# Nanobody recognition of a Methanoculleus monooxygenase family protein

The target is an antibiotic biosynthesis monooxygenase family protein from unclassified Methanoculleus.

Target sequence: MAVARMSTWKFRPGQRDAALEVISKKGDDAERMQGFRGYLFLMSPEDQDAAILITLWEDEESLQASRESIFKEAVQDIERYTASPPDVKALHVHSADIPPIAPELARPA

Starting nanobody, numbered sequentially along the chain: QVQLQESGGGLVQPGGSLRLSCAASGRTLSLYNMSWFRQAPGKEREFVAVAYGLIPFTFYADSVQGRFTVSRDDAKNTVYLQMNSLKPEDTAVYYCAIQDIWSLPTTYDYWGQGTQVTVSS

Here is the predicted structure of the unmutated complex.
């Protein structure tokens, strides 16, 4: 059963972009993990300090193994940007269909 | 189904140290988030620290940051709270709690009975 890890973060004032940049720099390592299926990093348009991070995994075993990855350093670095304890949950994935986002430069004139 | 037992509380002088333990029985908790809360007489229960299971992350209330360290030993189903540089303001009953990570909304489903920490000269 495919699973998602969903975490809801509240950052200190003005720190969201810096925190998401740290996470994004380490995201390449997550792509090499066994069972990784993709991610969404979502920013609240109304709360400038809030974000939701979603990662998708092939199964619960792959999700559990991910917590021992080199991704650990990026997560630990986020603490200094964080205002309150994040809400972290696991969810079963019923279905997902997310086509690649086409770059604007590929758009026909 | 899950029982939580705190231990390690006691009487200590200001500046002293204590290590609290919370042992879980009934099931393996390697993915669950394990938290410490405390409640002083006449006050609301407050968050102290959390050790997450789904991510390698710990987080602390500002009042204890730099003095307390939370850790977990998943092989023993045990979470620890190392408390250093204790102050009289840290006097409280300390509770451990776990969150069910599969439920929406997020809840603390299981609580320990608490262990008393008293910091006084």
């Amino acid at each position: 059963m495919a699973v998602a890890r969903m975490s809801t973060w509240k950052f200190r004032p003005g720190q969201r972009d810096a925190a998401l940049e740290v996470i994004s720099k380490k995201g390449d390592d997550a792509e090499r993990m066994q069972g990784f299926r993709g991610y969404l990093f979502l920013m609240s348009p109304e709360d400038q300090d809030a974000a939701i991070l979603i990662t998708l995994w092939e199964d619960e075993e792959s999700l559990q193994a991910s917590r021992e990855s080199i991704f650990k350093e990026a997560v630990q670095d986020i603490e200094r940007y964080t205002a309150s304890p994040p809400d972290v949950k696991a969810l079963h994935v019923h279905s997902a269909d997310i086509p690649p986002i086409a770059p604007e430069l590929a758009r026909p004139a | 189904q899950v029982q939580l037992q705190e231990s390690g509380g006691g009487l200590v002088q200001p500046g002293g140290s204590l290590r609290l333990s919370c042992a879980a029985s009934g099931r393996t908790l390697s993915l669950y988030n394990m938290s410490w809360f405390r409640q002083a007489p006449g006050k609301e229960r407050e968050f102290v620290a959390v050790a997450y299971g789904l991510i390698p992350f710990t987080f602390y209330a500002d009042s204890v940051q730099g003095r307390f360290t939370v850790s977990r030993d998943d092989a023993k189903n045990t979470v620890y709270l190392q408390m250093n540089s204790l102050k009289p303001e840290d006097t409280a009953v300390y509770y451990c709690a776990i969150q069910d990570i599969w439920s929406l909304p997020t809840t603390y489903d299981y609580w320990g009975q608490g262990t008393q920490v008293t910091v006084s000269s």

All structures and binding effects described here are predicted by computation, not measured.

## Trial 1: p.Tyr52Phe/p.Leu54Phe/p.Ile101Arg

Predicted affinity falls sharply from that of the starting design, which remains the parent. The variant cannot be placed reliably. In the parent, binder Tyr52 in CDR2 hydrogen-bonds to the target's Pro86 backbone, while binder Leu54 (CDR2) and Ile101 (CDR3) touch target Ala90. Losing the hydroxyl, or adding bulk and charge, may disrupt this fit.

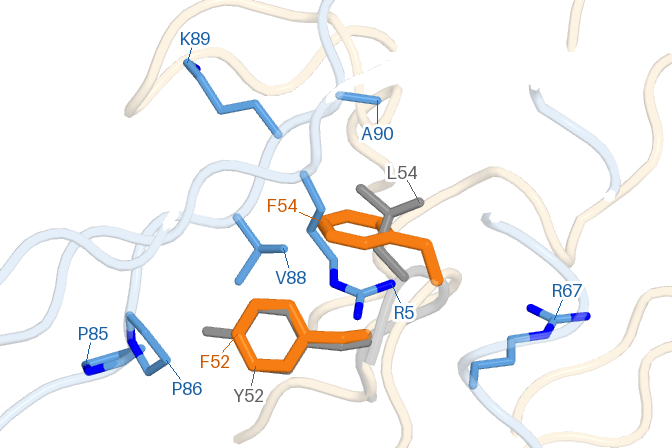
p.Leu54Phe/p.Tyr52Phe overlaid on the parent's pose, with old side chains gray, new ones orange and target residues, including Pro86 and Val88, blue. Only one of the repeated predictions is pictured each time, with dashes for its possible hydrogen bonds; the discussion ignores those that don't recur across predictions.

## Trial 2: p.Leu31Ile/p.Trp102Phe/p.Thr106Asn

This variant ranks lower than the parent. Binder Trp102 in CDR3 spans target Val3, Glu60, Ala90, Leu91 and His92, whereas phenylalanine reaches only Ala90, a plausible cost of the smaller ring. Binder Asn106 preserves hydrogen bonds to target Asp87 and Lys89, but Ile31 in CDR1 merely grazes target Gln64.

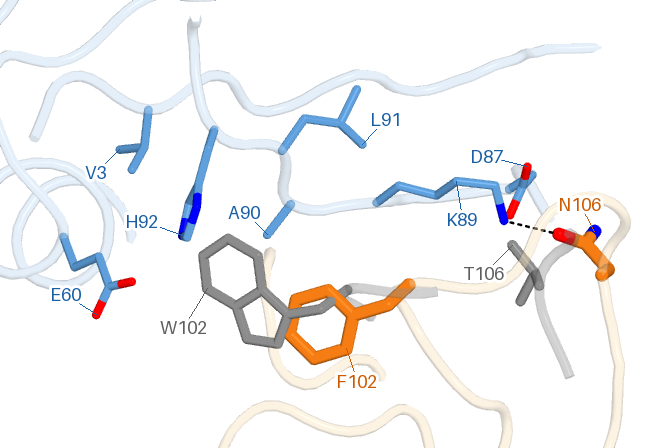
p.Trp102Phe/p.Thr106Asn beside target Asp87, Ala90 and His92.

## Trial 3: p.Leu31Asp/p.Phe59Met/p.Ser103Glu

The modelled interaction gets weaker. In CDR2, Met59 retains phenylalanine's contacts with target Thr82, Ser84 and Pro85 but loses Glu79. Binder Asp31 sits near the like-charged target Glu60, while Glu103 in CDR3 keeps a backbone hydrogen bond to target Lys89. Their separate effects are unresolved.

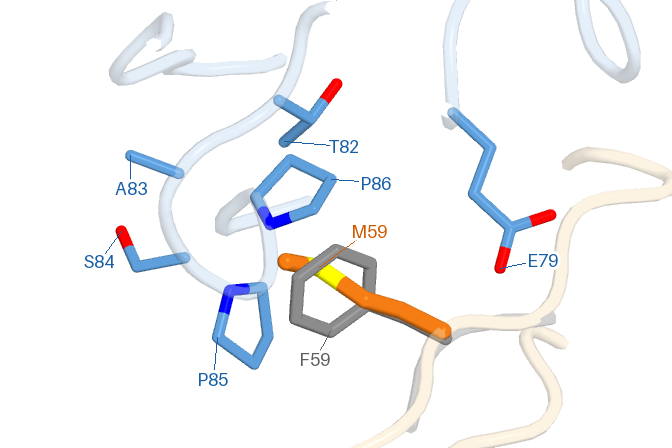
p.Phe59Met with target Glu79, Thr82 and Pro85.

## Trial 4: p.Leu54Gln/p.Ile55Leu/p.Ser103Asn

Predicted affinity decreases greatly, and no dependable pose emerges. The parent's Leu54 lies against target Leu63, Val88, Lys89 and Ala90, and its Ile55 against target Arg5, Trp9 and Val88. Polar glutamine and altered branching may suit this largely nonpolar surface poorly.

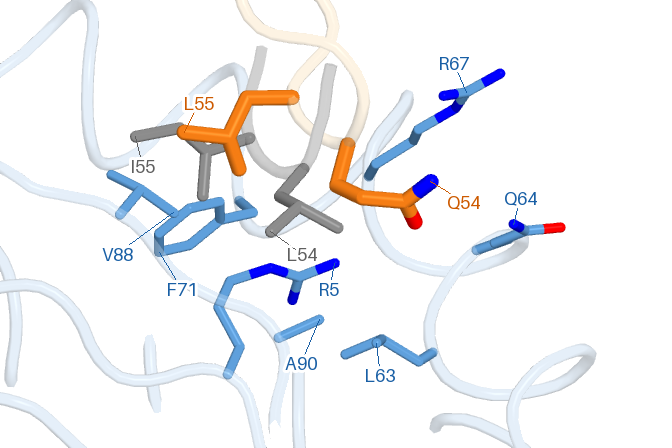
p.Leu54Gln/p.Ile55Leu near target Arg5, Leu63 and Val88.

## Trial 5: p.Tyr52Met/p.Phe57Pro

The pair underperforms badly in silico, leaving the binding geometry uncertain. The parent's Phe57 in CDR2 covers target Trp9, Val75, Glu79 and Pro86. Removing both aromatic rings probably sacrifices packing, and proline may also distort the loop.

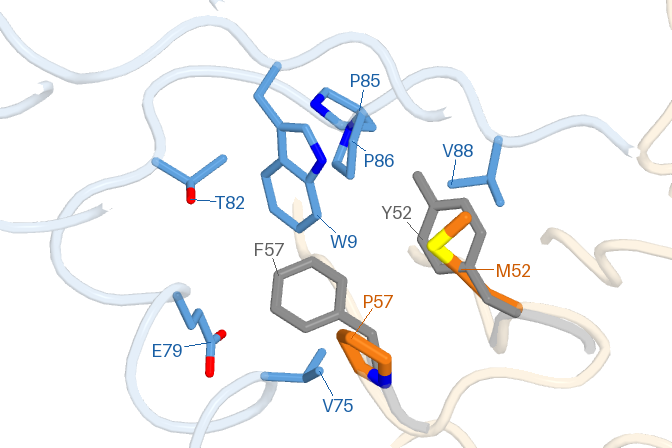
p.Phe57Pro/p.Tyr52Met overlaid on the parent's pose, near target Trp9, Val75 and Pro86.

## Trial 6: p.Leu31Phe/p.Tyr52Trp/p.Phe59Tyr

This combination ranks far lower and yields no trustworthy complex. All three side chains grow, so crowding is possible where the parent meets target Gln64, Val88 and the loop around Pro85. Tryptophan also lacks the hydroxyl of binder Tyr52.

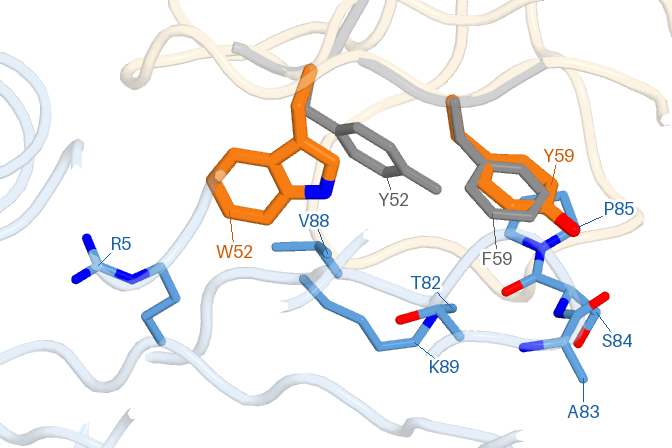
p.Tyr52Trp/p.Phe59Tyr superimposed on the parent's pose, beside target Pro85 and Val88.

## Trial 7: p.Leu31Asp/p.Gln99Glu/p.Ile101Val

Predicted affinity rises, and this variant becomes the parent. In CDR3, Gln99 has no stable partner, but Glu99 forms a salt bridge with target Lys89. Binder Val101 gives up packing against target Ala90 while retaining their main-chain hydrogen bond. The bridge plausibly outweighs repulsion between binder Glu99 and target Asp87, and between binder Asp31 and target Glu60, although no mutation is tested alone.

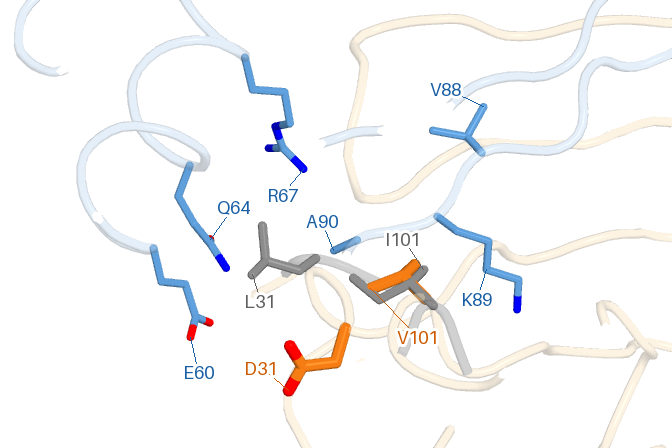
p.Ile101Val/p.Leu31Asp with target Glu60, Gln64 and Ala90.

## Trial 8: p.Gly53Glu/p.Phe59Gln

The modelled interaction becomes much weaker, with no reliable placement. The parent's Gly53 in CDR2 hydrogen-bonds through its backbone to target Arg67, and its Phe59 rests along target residues Thr82 to Pro85. A side chain may fit poorly in place of glycine, and glutamine lacks phenylalanine's broad nonpolar face.

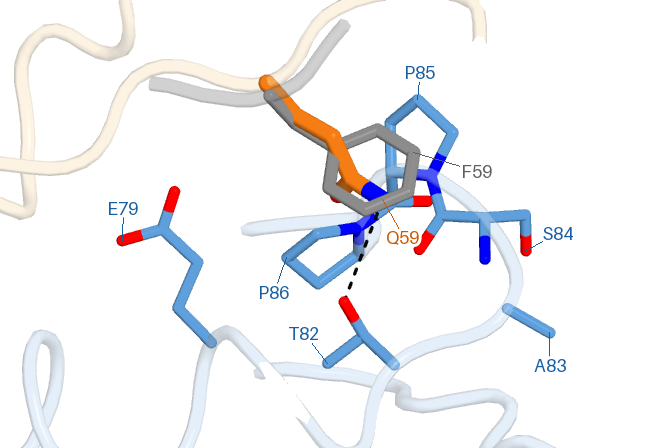
p.Phe59Gln alongside target Thr82 through Pro86.

## Trial 9: p.Pro56Ala/p.Pro105Ser

The variant outperforms the parent in silico, and both mutations are carried forward. Ala56 in CDR2 keeps proline's contacts with target Arg67 and Lys72. Ser105 in CDR3 gains a backbone hydrogen bond to target Lys89, although binder Leu104 stops packing there. Replacing proline frees a backbone amide and relaxes the chain, which may help either loop settle.

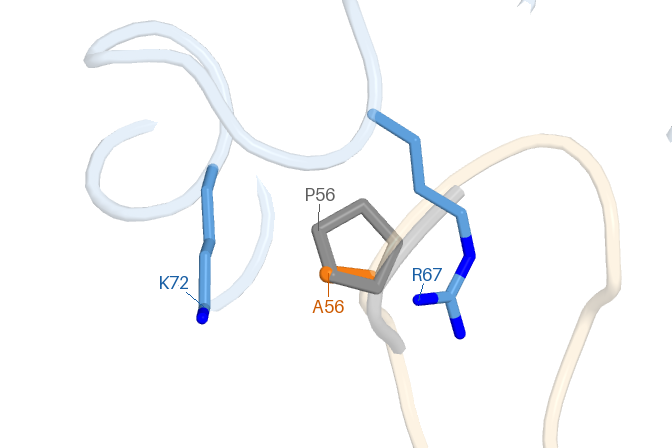
p.Pro56Ala beside target Arg67 and Lys72.

## Trial 10: p.Tyr52Val/p.Val101Asp/p.Ser103Thr

Predicted affinity falls steeply against the new parent. Binder Val52 still touches target Val88 but loses the hydrogen bonds to target Arg67 and Pro86. Binder positions 101 and 103 lose their backbone bonds to target Ala90 and Lys89, respectively, suggesting that both CDR2 and CDR3 loosen.

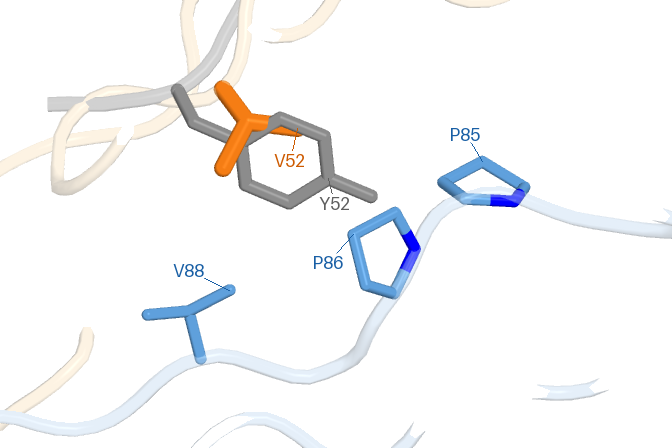
p.Tyr52Val with target Pro85, Pro86 and Val88.

## Trial 11: p.Phe57Gln/p.Ser105Ala

These mutations rank lower. Binder Phe57 contacts target Trp9, Val75, Gln76, Glu79 and Pro86, of which glutamine keeps only Val75. Because binder Ala105 preserves the backbone bond to target Lys89, the missing ring is the likelier cause.

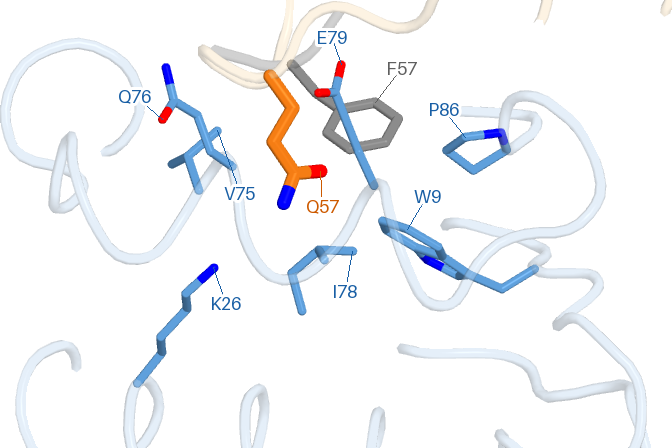
p.Phe57Gln among target Trp9, Val75 and Glu79.

## Trial 12: p.Phe57Val/p.Ser103Arg

Predicted affinity decreases. Binder Val57 touches the target helix at Lys72, Val75 and Gln76 but misses Trp9, Glu79 and Pro86, suggesting that reach matters alongside hydrophobicity. Binder Arg103 retains the backbone bond to target Lys89.

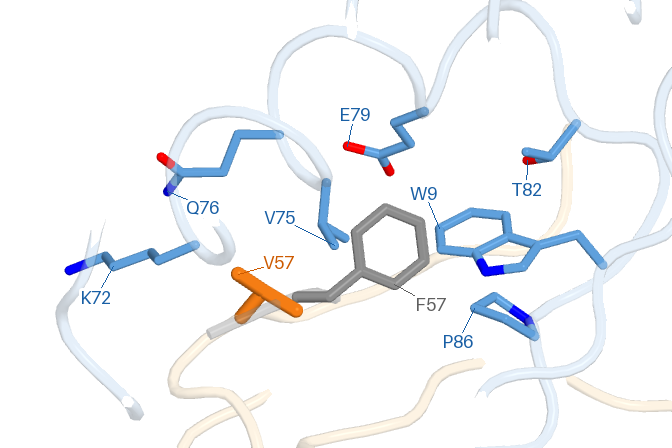
p.Phe57Val near target Trp9, Lys72 and Val75.

## Trial 13: p.Asp31Leu/p.Glu99Gln/p.Trp102Ser

In silico, this design underperforms. Binder Gln99 forfeits the salt bridge to target Lys89, and binder Ser102 only brushes target Ala90 where tryptophan covers a broad patch. Any relief from removing the charge near target Glu60 apparently fails to compensate.

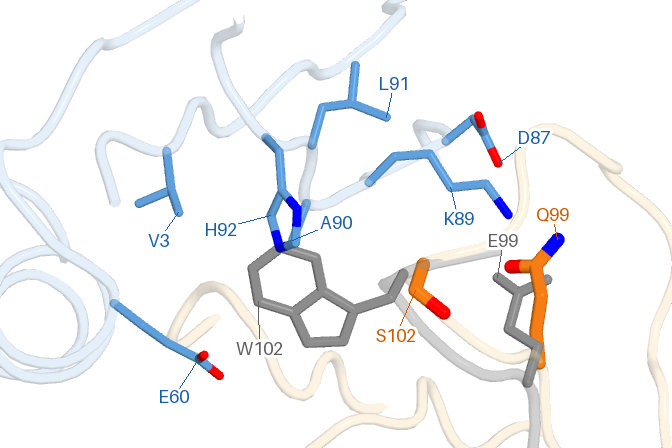
p.Trp102Ser/p.Glu99Gln with target Lys89, Ala90 and His92.

## Trial 14: p.Tyr52Lys/p.Glu99Leu/p.Leu104Trp

The variant ranks far below the parent, and its pose is unresolved. The binder loses the ring that meets target Pro86 and Val88 and the charge that pairs with target Lys89, while CDR3 gains bulk beside target Leu91. Any of these could contribute.

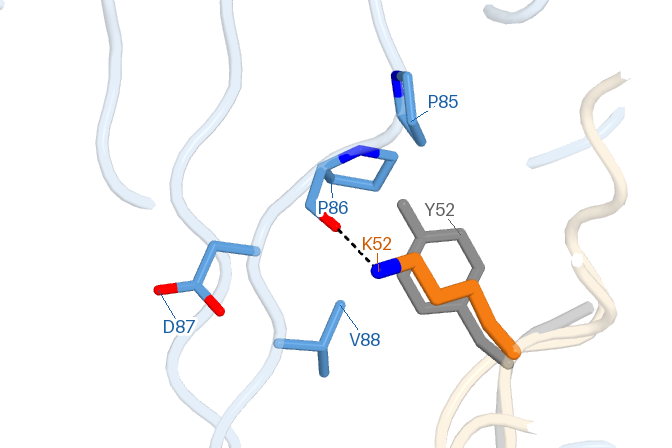
p.Tyr52Lys beside target Pro86, Asp87 and Val88.

## Trial 15: p.Asn33Glu/p.Tyr52Phe/p.Gly53Gln

The modelled interaction weakens greatly. Binder Phe52 preserves packing against target Pro86 and Val88 but loses the hydrogen bonds to Pro86 and Arg67. In CDR1, Glu33 loses asparagine's bond to the target's Val88 backbone. Binder Gln53 adds a bond to target Gln64, yet this and the retained ring seem unable to replace the original polar contacts.

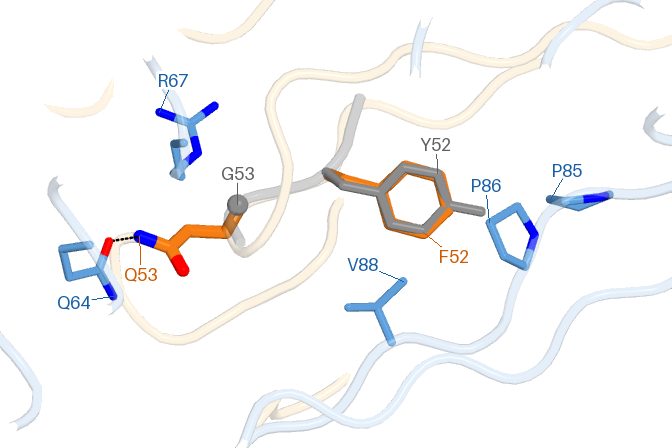
p.Tyr52Phe/p.Gly53Gln with target Gln64, Arg67 and Pro86.

## Trial 16: p.Gly53Arg/p.Ile55Gly

A large fall in predicted affinity follows, with no credible docking arrangement. Binder Arg53 would bring bulk and positive charge near target Arg67, while binder Gly55 lacks the side chain that meets target Arg5 and Val88. Either could destabilize the interface.

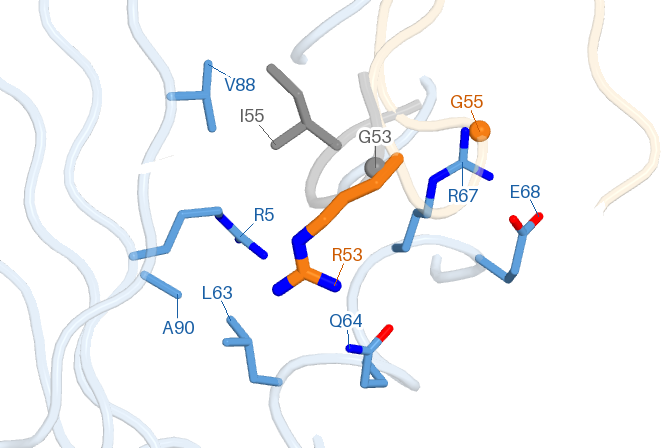
p.Ile55Gly/p.Gly53Arg overlaid on the parent's pose, near target Arg5, Arg67 and Val88.

## Trial 17: p.Ala56His/p.Phe59Val/p.Val101Ile

This set ranks much lower, and its orientation is uncertain. The starting binder accommodates Ile101, so suspicion falls on the larger histidine beside target Arg67 and Lys72, or on valine's shorter reach toward the target loop around Pro85.

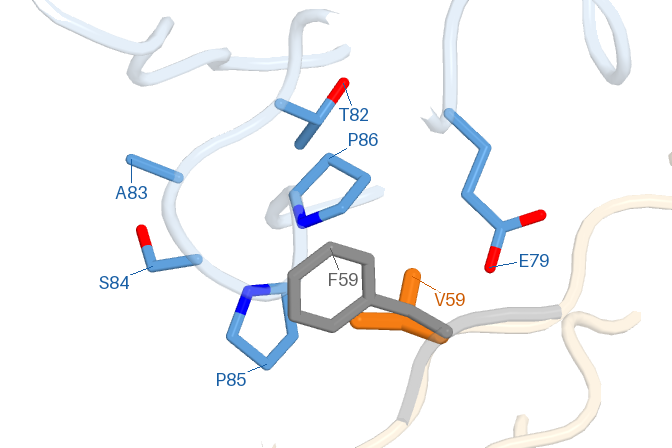
p.Phe59Val superimposed on the parent's pose, alongside target Thr82 through Pro86.

## Trial 18: p.Val50His/p.Val101Thr

Predicted affinity decreases sharply. Val50 in CDR2 skims target Pro85, whereas histidine finds no lasting partner. Binder Thr101 keeps the main-chain bond to target Ala90. Binder Phe47, Leu54 and Phe59 lose packing with target Pro85, Arg5 and Thr82, respectively. This suggests a wider shift, since contacts at the mutated positions explain little.

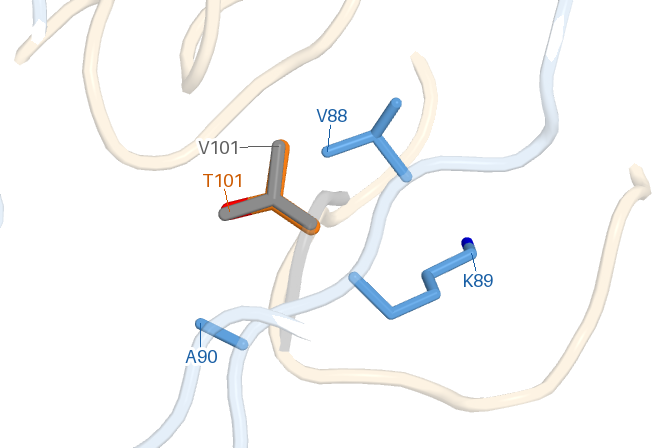
p.Val101Thr with target Val88, Lys89 and Ala90.

## The final design: p.Leu31Asp/p.Pro56Ala/p.Gln99Glu/p.Ile101Val/p.Pro105Ser

The best design comes from trial 9, includes the mutations of trial 7, and ranks far higher than the start. Its interface is predicted with confidence.

Final sequence: QVQLQESGGGLVQPGGSLRLSCAASGRTLSDYNMSWFRQAPGKEREFVAVAYGLIAFTFYADSVQGRFTVSRDDAKNTVYLQMNSLKPEDTAVYYCAIEDVWSLSTTYDYWGQGTQVTVSS

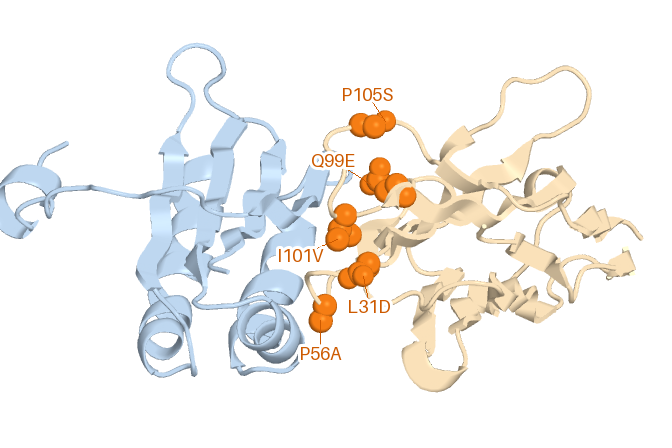
The final complex, with target pale blue, binder pale orange and side chains that differ from the start as orange spheres.

## What the target wants from a binder

The predictions favor an aromatic CDR2: Tyr52 bonding to the target's Pro86 backbone, Phe57 reaching from target Trp9 to the Val75 helix, and Phe59 covering the target's Pro85 loop. Between them, the binder does best with small residues at 53 and 56 and aliphatic Leu54 and Ile55.

Along the target strand from Val88 to His92, the preferred binder offers a hydrogen bond from Asn33, a carboxylate at 99 and the broad ring of Trp102. Backbone bonds link binder positions 100, 103 and 105 to target Lys89, and 101 to target Ala90.

The predictions argue against replacing the binder's contacting aromatics, enlarging its Gly53 or charging its position 101. Because every trial combines mutations, these preferences remain inferences, and binder Asp31, present in both a higher- and a lower-ranked set of mutations, may simply be a passenger.